Mutating a minibinder against a BRCT domain-containing protein

The target is a BRCT domain-containing protein, and the sequence used here may be just one domain of it.

Target sequence: MEELHFVYINANGRIGVHSIQSISYSENHIQGICKNTDRIKTFRKDRILKQYDSPEQAIQECTSFLPENYSHLTKQSGPKKNTFDVCFTGFKKADKERLVDKANEQGLTVRTSVTQSLQMLCCGYNAGPSKVSAARMKGTIIIDEPGFIHFLETGEIPDE

The binder is an 81-residue helical minibinder.

Starting sequence: GRRFVREADRILERFAIRLDADDDLDETIDFLEENIREIKRELRRSRRRRERRQLRRLIRRFERMVMRLQFAAFMRRRRRQ

Predicted structure:
């Protein structure tokens, strides 16, 4: 299996050594299983300061990298998204109010339409066809009330 | 092709392993969204009905994982406040 050993600067400006295996690539990231923890970790390619043939070489050279030289890599543009957006459609008024109350208790943000940033469309018996279509086009998760309640309790989405 | 689908499946199976405690969930979400874009490009190139169905199913599976991680990231940020 392919292994990578490298010095990396994280979003907080901390420089450290990583060794990963079972590597997958995307346009701007690499992901692998950390050899020391057996847990998944994902890295921005542009934050990899130098790659090495062994973890020992990376450890030896890690202290030669000064965080102040890489501040352009640690600052994030604008605020991170800190909302989780849900829209309810096809419910009677009292049922919708109850579901909105549950969403608010969890700190979710309730939207009245299928926006581009919507994470979840929760559909009742009379769900609007145009909202369902918009959700499918945007890749928004569509769920019913029992699935929504289960998700709030467990973080699990029903499989198809 | 089949090699592409197999790699996508491998990525999804990896999430049975717990994420590192220090992992930046936003970067993991971006990684998954980059994969979704690649799967969508492959779908536009595909002429085989069976393959197109597999690719659409993969997109849905990746979208579900993104949403699970978005919720986890949201809850993690709330606990820090």
């Amino acid at each position: 299996m392919e292994e990578l050993h490298f010095v990396y600067i994280n979003a907080n400006g901390r420089i450290g050594v990583h060794s990963i295996q079972s590597i997958s690539y995307s346009e701007n990231h690499i992901q692998g299983i950390c050899k020391n923890t057996d847990r998944i970790k994902t890295f921005r390619k542009d934050r990899i300061l130098k790659q090495y043939d062994s973890p020992e070489q990376a450890i030896q050279e890690c202290t030669s990298f000064l965080p102040e030289n890489y501040s352009h890599l640690t600052k994030q543009s604008g605020p991170k998204k800190n909302t989780f957006d849900v829209c309810f459609t096809g419910f009677k008024k009292a049922d919708k109010e109850r579901l909105v109350d549950k969403a608010n208790e969890q700190g979710l943000t309730v939207r009245t339409s299928v926006t581009q940033s919507l994470q979840m469309l929760c559909c009742g018996y009379n769900a609007g066809p145009s909202k369902v279509s918009a959700a499918r086009m945007k890749g928004t998760i569509i769920i019913d009330e029992p699935g929504f309640i289960h998700f709030l309790e467990t973080g699990e989405i029903p499989d198809e | 092709g089949r090699r592409f689908v197999r790699e996508a499946d491998r990525i999804l199976e990896r999430f049975a392993i717990r994420l590192d405690a220090d992992d930046d969930l936003d970067e993991t979400i971006d990684f998954l969204e980059e994969n979704i874009r690649e799967i969508k490009r492959e779908l536009r190139r595909s002429r085989r009905r069976r393959e197109r169905r597999q690719l659409r199913r993969l997109i849905r599976r990746f979208e579900r994982m993104v949403m699970r991680l978005q919720f986890a990231a949201f809850m993690r940020r709330r606990r820090r406040q």

The site has two parts. The binder's first two helices and the loop between them lie against target strands and loops from about Ser22 to Arg47, while its third helix covers a more hydrophobic patch around target Phe84, Ile141 and Ile157. All structures and outcomes here come from a prediction model, not from measurement, and real binding may differ.

Every mutation is in the binder. Each mutant is built on the incumbent, the best design so far, and compared with it.

1. Problem. In helix 2, Phe31 goes to Leu and Glu34 to Val. Phe31 lies across target Ser24, Ser26, His29, Gln31 and Thr42, and Glu34 hydrogen-bonds along the target's Ser26 to His29 turn. How does the mutant rank? Solution. It ranks far lower. The binder shifts, with both new side chains against target His29 and Arg44. Valine cannot make the glutamate's hydrogen bonds and leucine covers less surface than a ring, so either loss could be responsible.

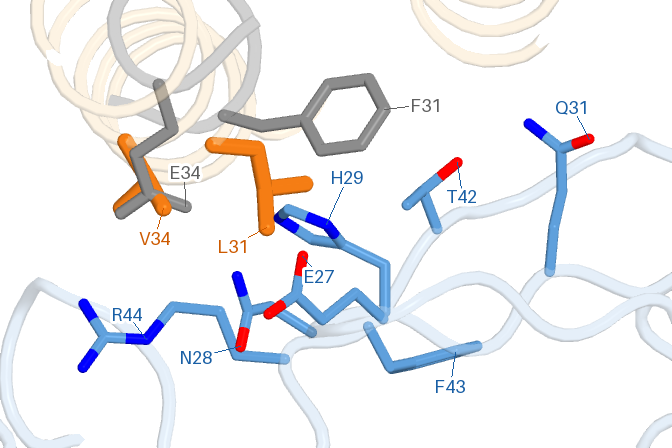
Phe31 to Leu and Glu34 to Val near target His29, Thr42 and Arg44, with old side chains gray, new ones orange and target residues blue. Each close-up shows one of several predicted models, with close polar atoms joined by dashes; the text counts only contacts that most of the models share.

2. Problem. Arg14 in helix 1 hydrogen-bonds to target Ser22, Ser24 and Gln31 and rests on target Ile33 and Ile40. What follows from Arg14 to Ser, together with Glu34 to Ile at the target's turn? Solution. The calculation strongly disfavors the pair. Ser14 keeps only target Ile40, and Ile34 hardly reaches target His29. Removing two polar anchors at once is the likely cost.

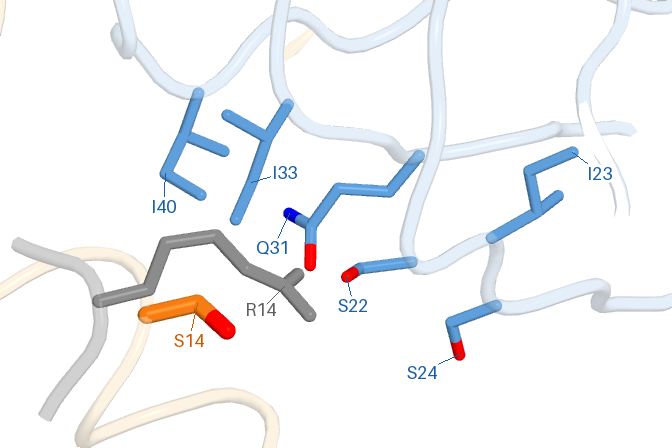
Arg14 to Ser beside target Ser22, Ser24, Gln31 and Ile40.

3. Problem. Phe31, spread over the target surface around His29, goes to Tyr. Glu63 in helix 3, which touches target Gly139, goes to Thr. What is the effect? Solution. The mutant ranks lower. Tyr31 keeps most of the ring's contacts but loses target Ser24, and Thr63 moves onto target Ile141. The added hydroxyl may fit poorly, though the threonine could also be at fault.

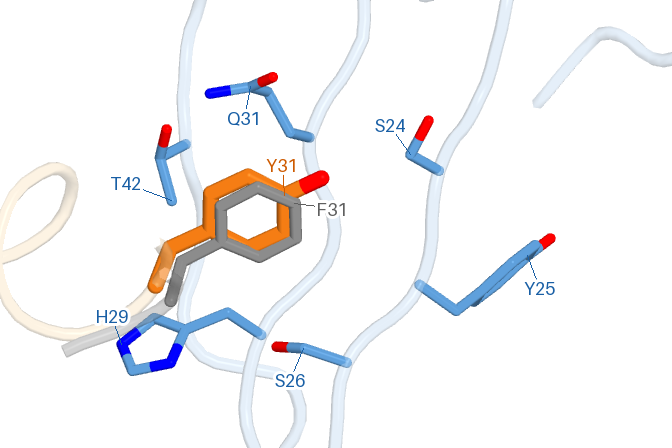
Phe31 to Tyr among target Ser24, Ser26, His29, Gln31 and Thr42.

4. Problem. Leu19 in the loop leans on target Ile40, and Asp30 in helix 2 grazes target His29. How do Leu19 to His and Asp30 to Glu fare? Solution. The ranking is essentially unchanged, and the incumbent stays. The longer Glu30 hydrogen-bonds to target His29, while His19 largely leaves target Ile40. Gain and loss may cancel, or both may be minor.

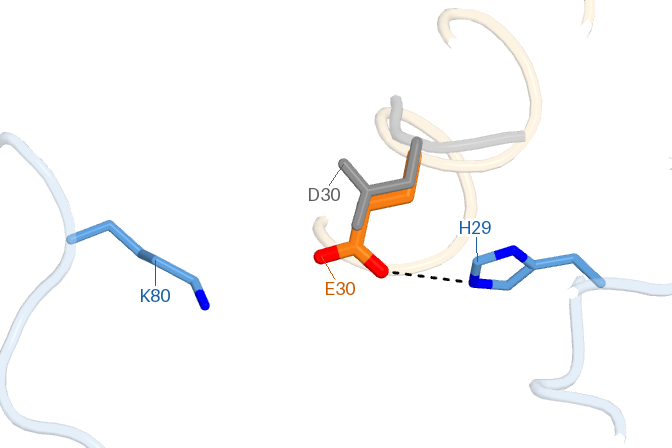
Asp30 to Glu near target His29 and Lys80.

5. Problem. Arg10 in helix 1 hydrogen-bonds to target Ser24 and the backbone of target Ser22 and Ile23. Asp24 in the loop just brushes target Ala11. Where do Arg10 to Asp and Asp24 to Gln leave the design? Solution. It ranks much lower. Gln24 meets target Lys41, but Asp10 has no stable partner, and binder Glu7 loses target Ser24. A short acid cannot donate hydrogen bonds to backbone carbonyls as arginine does, which probably contributes.

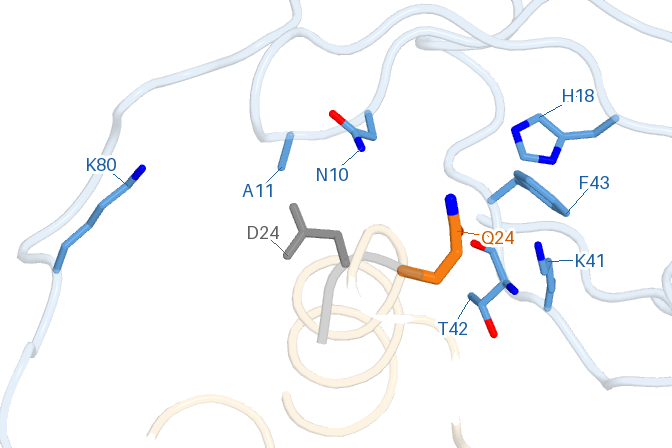
Asp24 to Gln near target Ala11, Lys41 and Thr42.

6. Problem. Arg14, bonded to target Ser22, Ser24 and Gln31, goes to Lys. Its neighbor Phe15, on target Ile40, goes to Leu. How does this compare? Solution. The calculation disfavors it. Leu15 still touches target Ile40, and Lys14 holds both serines but loses target Gln31. Arginine's branched tip may bridge partners that a single amine cannot, although the smaller Leu15 may share the blame.

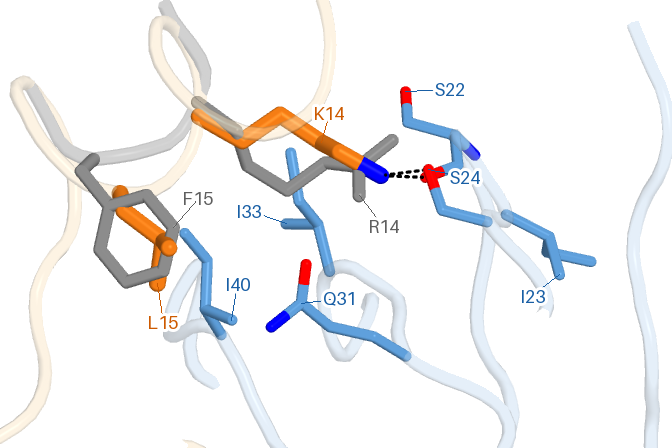
Arg14 to Lys and Phe15 to Leu by target Ser24, Gln31, Ile33 and Ile40.

7. Problem. Asp20 in the loop hydrogen-bonds to target Thr37, pairs backbone to backbone with target Ile40 and touches target Lys41. Glu63 sits on target Gly139. What do Asp20 to Tyr and Glu63 to Gln do? Solution. The mutant ranks higher and becomes the incumbent, carrying both mutations forward. Tyr20 lies against target Ile40, Gln63 stays on target Gly139, and binder Arg18 gains a salt bridge to target Asp38. A better seated loop is one possible reason, but neither mutation is tested alone.

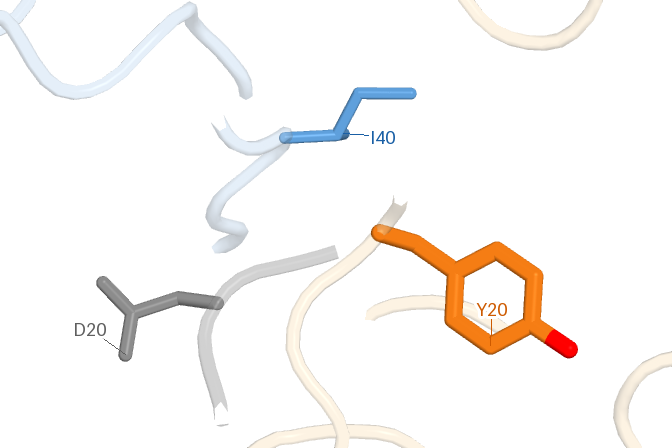
Asp20 to Tyr beside target Ile40, with the old binder laid onto the new pose.

8. Problem. Arg14 still bonds to target Ser22, Ser24 and Gln31, while Arg77 in helix 3 only skims target Lys81 and Asn82. What comes of Arg14 to Met with Arg77 to Tyr? Solution. This mutant ranks lower. Tyr77 settles on target Asn82, and Met14 preserves the packing on target Ile33 and Ile40 without the hydrogen bonds. Together with the Ser and Lys mutants, this suggests that arginine's polar tip matters as well as its length.

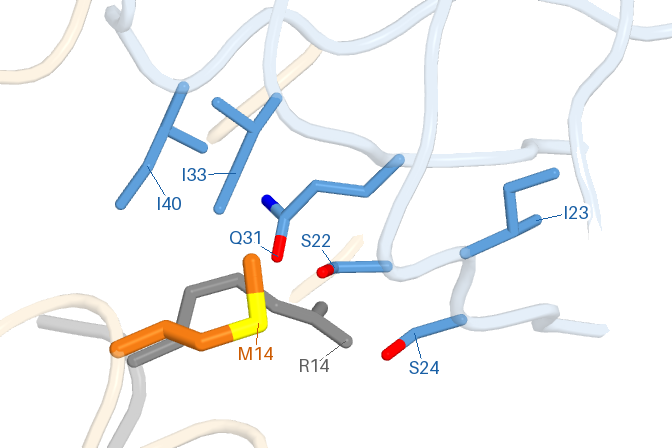
Arg14 to Met near target Ser24, Gln31, Ile33 and Ile40.

9. Problem. In the incumbent, Asp24 forms a salt bridge with target Lys41 and bonds to the backbone of target Thr42. Phe71 in helix 3 contacts target Phe84, Phe151 and Gly155. How do Asp24 to Val and Phe71 to Leu rank? Solution. They rank far lower. Val24 touches target Lys41 and Phe43 without polar bonds, Leu71 trades target Gly155 for Ile157, and the binder shifts. The lost charge pair and the lost aromatic ring are both plausible causes.

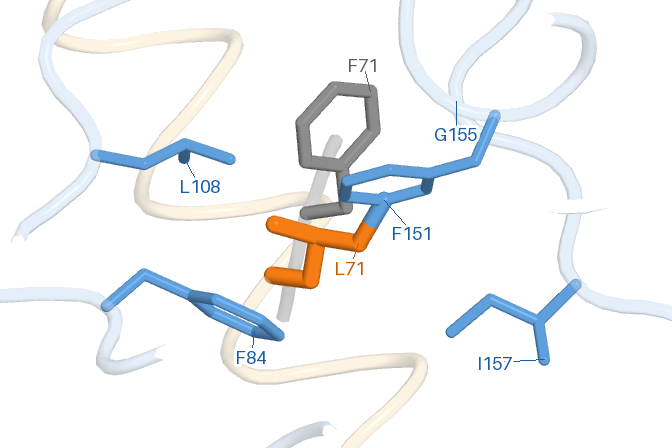
Phe71 to Leu among target Phe84, Phe151, Gly155 and Ile157.

10. Problem. Arg18 in the loop lies on target Ile33 and Ile40 and pairs with target Asp38. Gln70 in helix 3 is marginally in touch with target Phe84 and Gln119. What happens with Arg18 to Ala and Gln70 to Thr? Solution. The calculation has no real preference, so neither is kept. Ala18 retains only target Ile40, and Thr70 packs against target Phe84. The salt bridge appears dispensable, unless the threonine compensates.

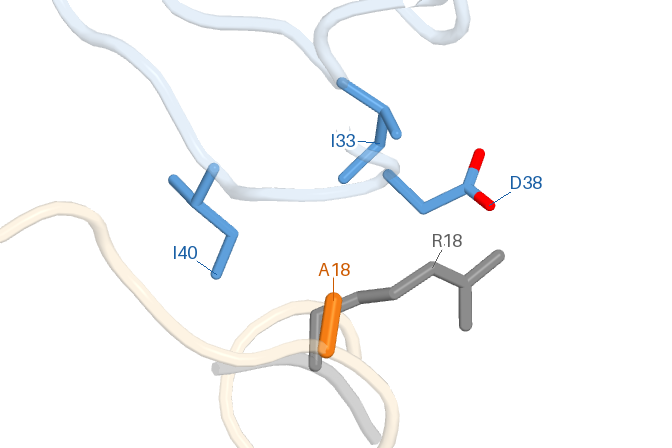
Arg18 to Ala near target Ile33, Asp38 and Ile40.

11. Problem. Glu27 in helix 2 touches target His29 and Thr42 and pairs with target Arg47. Arg60 in helix 3 pairs with target Glu160. How are Glu27 to Tyr and Arg60 to Asp received? Solution. They are heavily disfavored. Tyr27 leaves target His29 for Arg44 and hydrogen-bonds to target Arg47, Asp60 has no lasting contact, and binder Glu23's position, still an Asp-rich stretch of loop, loses polar contacts with target Lys41 and Thr42. The bulky ring may disturb the loop, or the target's acidic tail may repel Asp60.

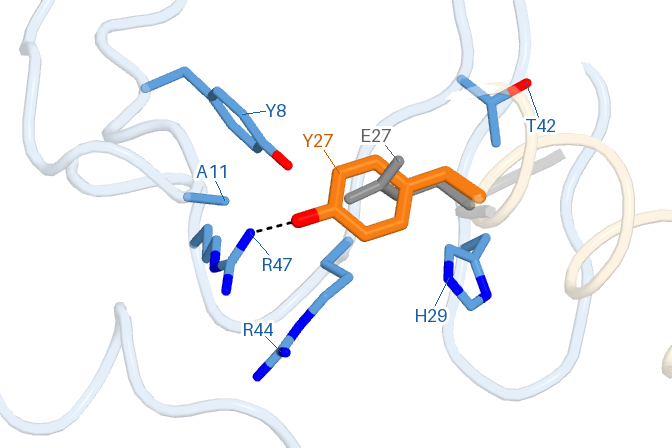
Glu27 to Tyr near target His29, Thr42, Arg44 and Arg47.

12. Problem. In helix 3, Met67 reaches target Phe84, Gln119, Met120, Ile141, Phe151 and Ile157. Arg68 pairs with target Glu156 and touches target Ile157. What results from Met67 to Asn and Arg68 to Met? Solution. The mutant ranks about level, and the incumbent remains. Asn67 bonds to the backbone of target Gly139, while Met68 covers target Ile141, Ile157 and Pro158. The new methionine may replace some of the old one's hydrophobic packing.

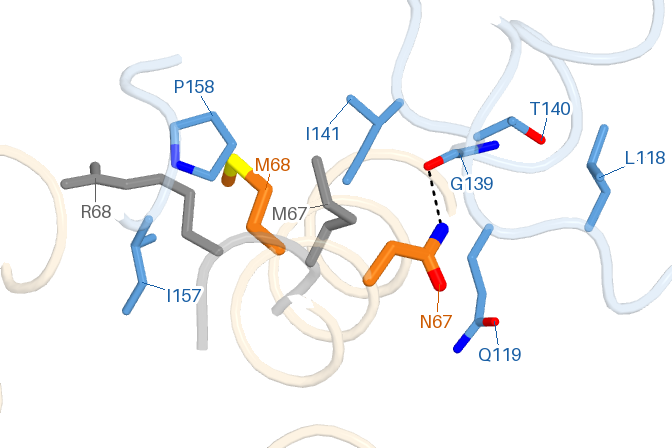
Met67 to Asn and Arg68 to Met by target Gln119, Gly139, Ile141 and Ile157.

13. Problem. Phe31 covers target Ser24 to Ser26, His29, Gln31 and Thr42, and Glu34 bonds to the adjoining turn. Where does Phe31 to Tyr with Glu34 to Pro land? Solution. It ranks far below the incumbent. Tyr31 loses target Ser24 to Ser26, and Pro34 makes no steady contact. Proline lacks the carboxylate and tends to distort helices, which may explain why the drop exceeds that of the earlier Tyr31 mutant.

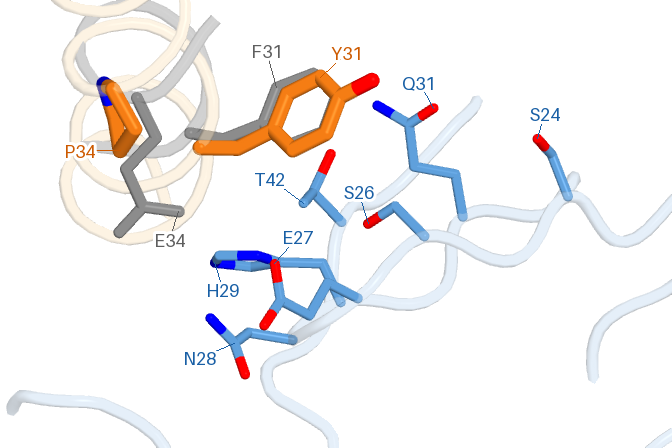
Phe31 to Tyr and Glu34 to Pro near target Ser26, Asn28, His29 and Gln31.

14. Problem. Glu34, bonded to target Ser26 through His29, goes to Gln. Arg64 in helix 3, which touches target Ile157 and Glu160 and bonds to the backbone of target Pro158, goes to Tyr. What does the calculation say? Solution. It strongly disfavors the mutant. Gln34 bonds to target Glu27 and His29 but loses target Ser26 and Asn28, and Tyr64 moves to target Ile141. Since Val, Ile and Pro at 34 also accompany large drops, the turn probably prefers a carboxylate, which can accept hydrogen bonds on both oxygens.

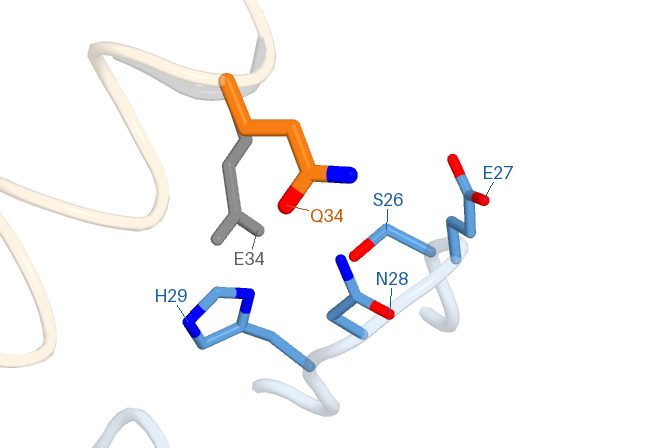
Glu34 to Gln at target Ser26, Glu27, Asn28 and His29.

15. Problem. Asp23 in the loop pairs with target Lys41, and Met67 extends into the patch around target Phe84 and Ile141. How do Asp23 to Glu and Met67 to Val compare? Solution. The calculation favors them, and both pass into the new incumbent. Glu23 keeps the salt bridge. Val67 holds target Phe84, Gln119, Ile141 and Ile157 but gives up target Met120 and Phe151. A compact side chain may seat the helix better, though the contacts do not clearly explain the gain.

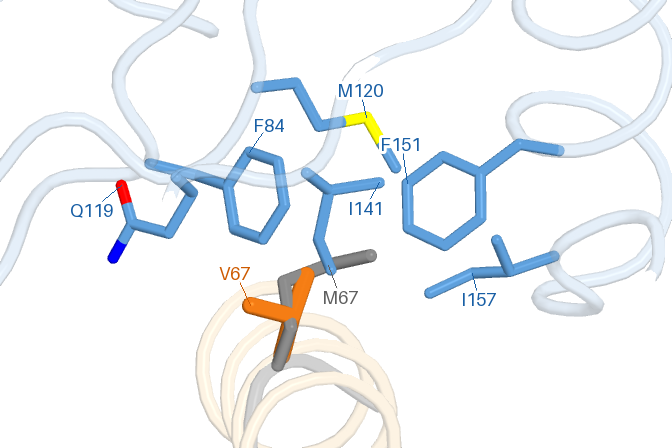
Met67 to Val among target Phe84, Gln119, Ile141 and Ile157.

16. Problem. Glu27 pairs with target Arg47, and Asn35 in helix 2 sits at the fringe of target Ser26. What follows from Glu27 to Asp and Asn35 to Lys? Solution. The ranking barely moves, and neither is adopted. Asp27 stays on target His29 and Thr42 but loses the salt bridge, while Lys35 bonds to the backbone of target Tyr25. That bridge seems either minor or offset by the new bond.

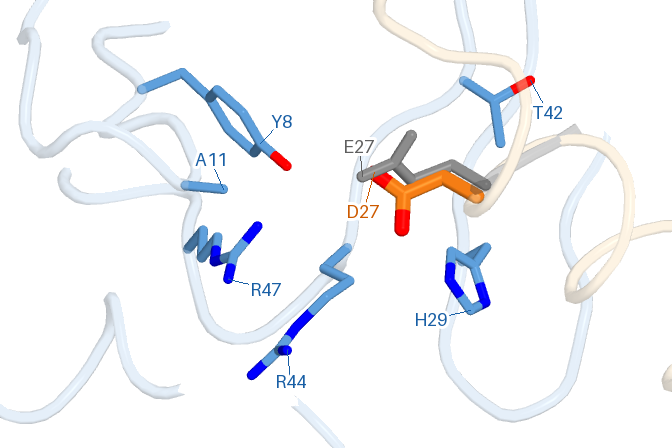
Glu27 to Asp near target His29, Thr42 and Arg47.

17. Problem. Arg57 and Arg79 in helix 3 have no regular contact with the target. What do Arg57 to Ser and Arg79 to Ala change? Solution. The mutant ranks about the same, so the incumbent stands. Neither new residue engages the target, which probably explains the indifference.

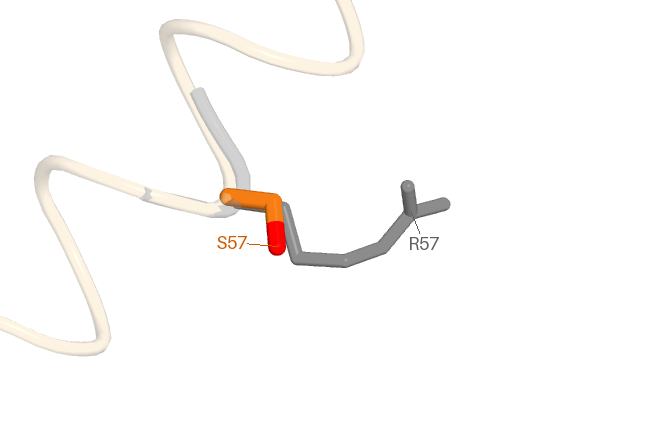
Arg57 to Ser, with no target residue close enough to draw.

The best design is mutant 15, which carries Asp20 to Tyr, Asp23 to Glu, Glu63 to Gln and Met67 to Val. It ranks far higher than the starting design, and its interface is predicted with confidence.

Final sequence: GRRFVREADRILERFAIRLYADEDLDETIDFLEENIREIKRELRRSRRRRERRQLRRLIRRFQRMVVRLQFAAFMRRRRRQ

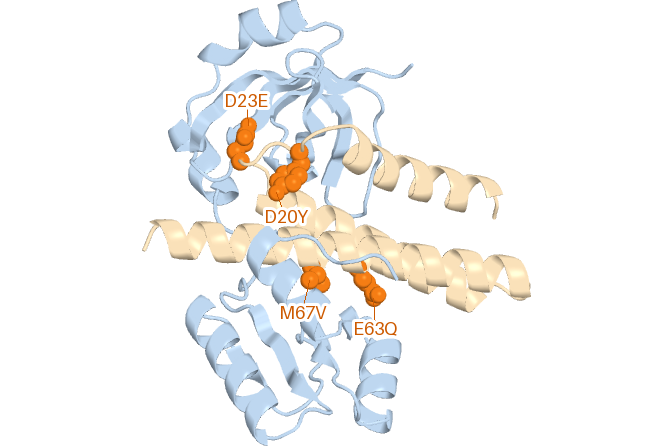
The final complex, with the target pale blue, the binder pale orange and the side chains that differ from the start as orange spheres.

What does this target want from a binder? Because the mutations come in pairs, single positions are judged by inference. The predictions most consistently favor Glu34 at the target's Ser26 to His29 turn, Phe31 beside it, and Arg14 reaching target Ser22, Ser24 and Gln31. They also lean toward Arg10 at the target backbone near Ser22, and toward acids at binder positions 23 and 24 facing target Lys41.

On helix 3, the favored design places Val67, Phe71 and Phe74 around target Phe84, with Arg64 along the target's tail. Position 67 does not appear to need a long side chain, and Phe74 is untested. Binder positions 18, 19, 30, 35, 57, 70 and 79 look tolerant.

The predictions argue against replacing the carboxylate at 34, even with an amide, swapping the arginine at 14, or shrinking or hydroxylating the ring at 31. A bulky ring at 27, an acid at 10 or 60, an uncharged residue at 24, leucine at 71 and tyrosine at 64 all appear in strongly disfavored mutants and are also best avoided.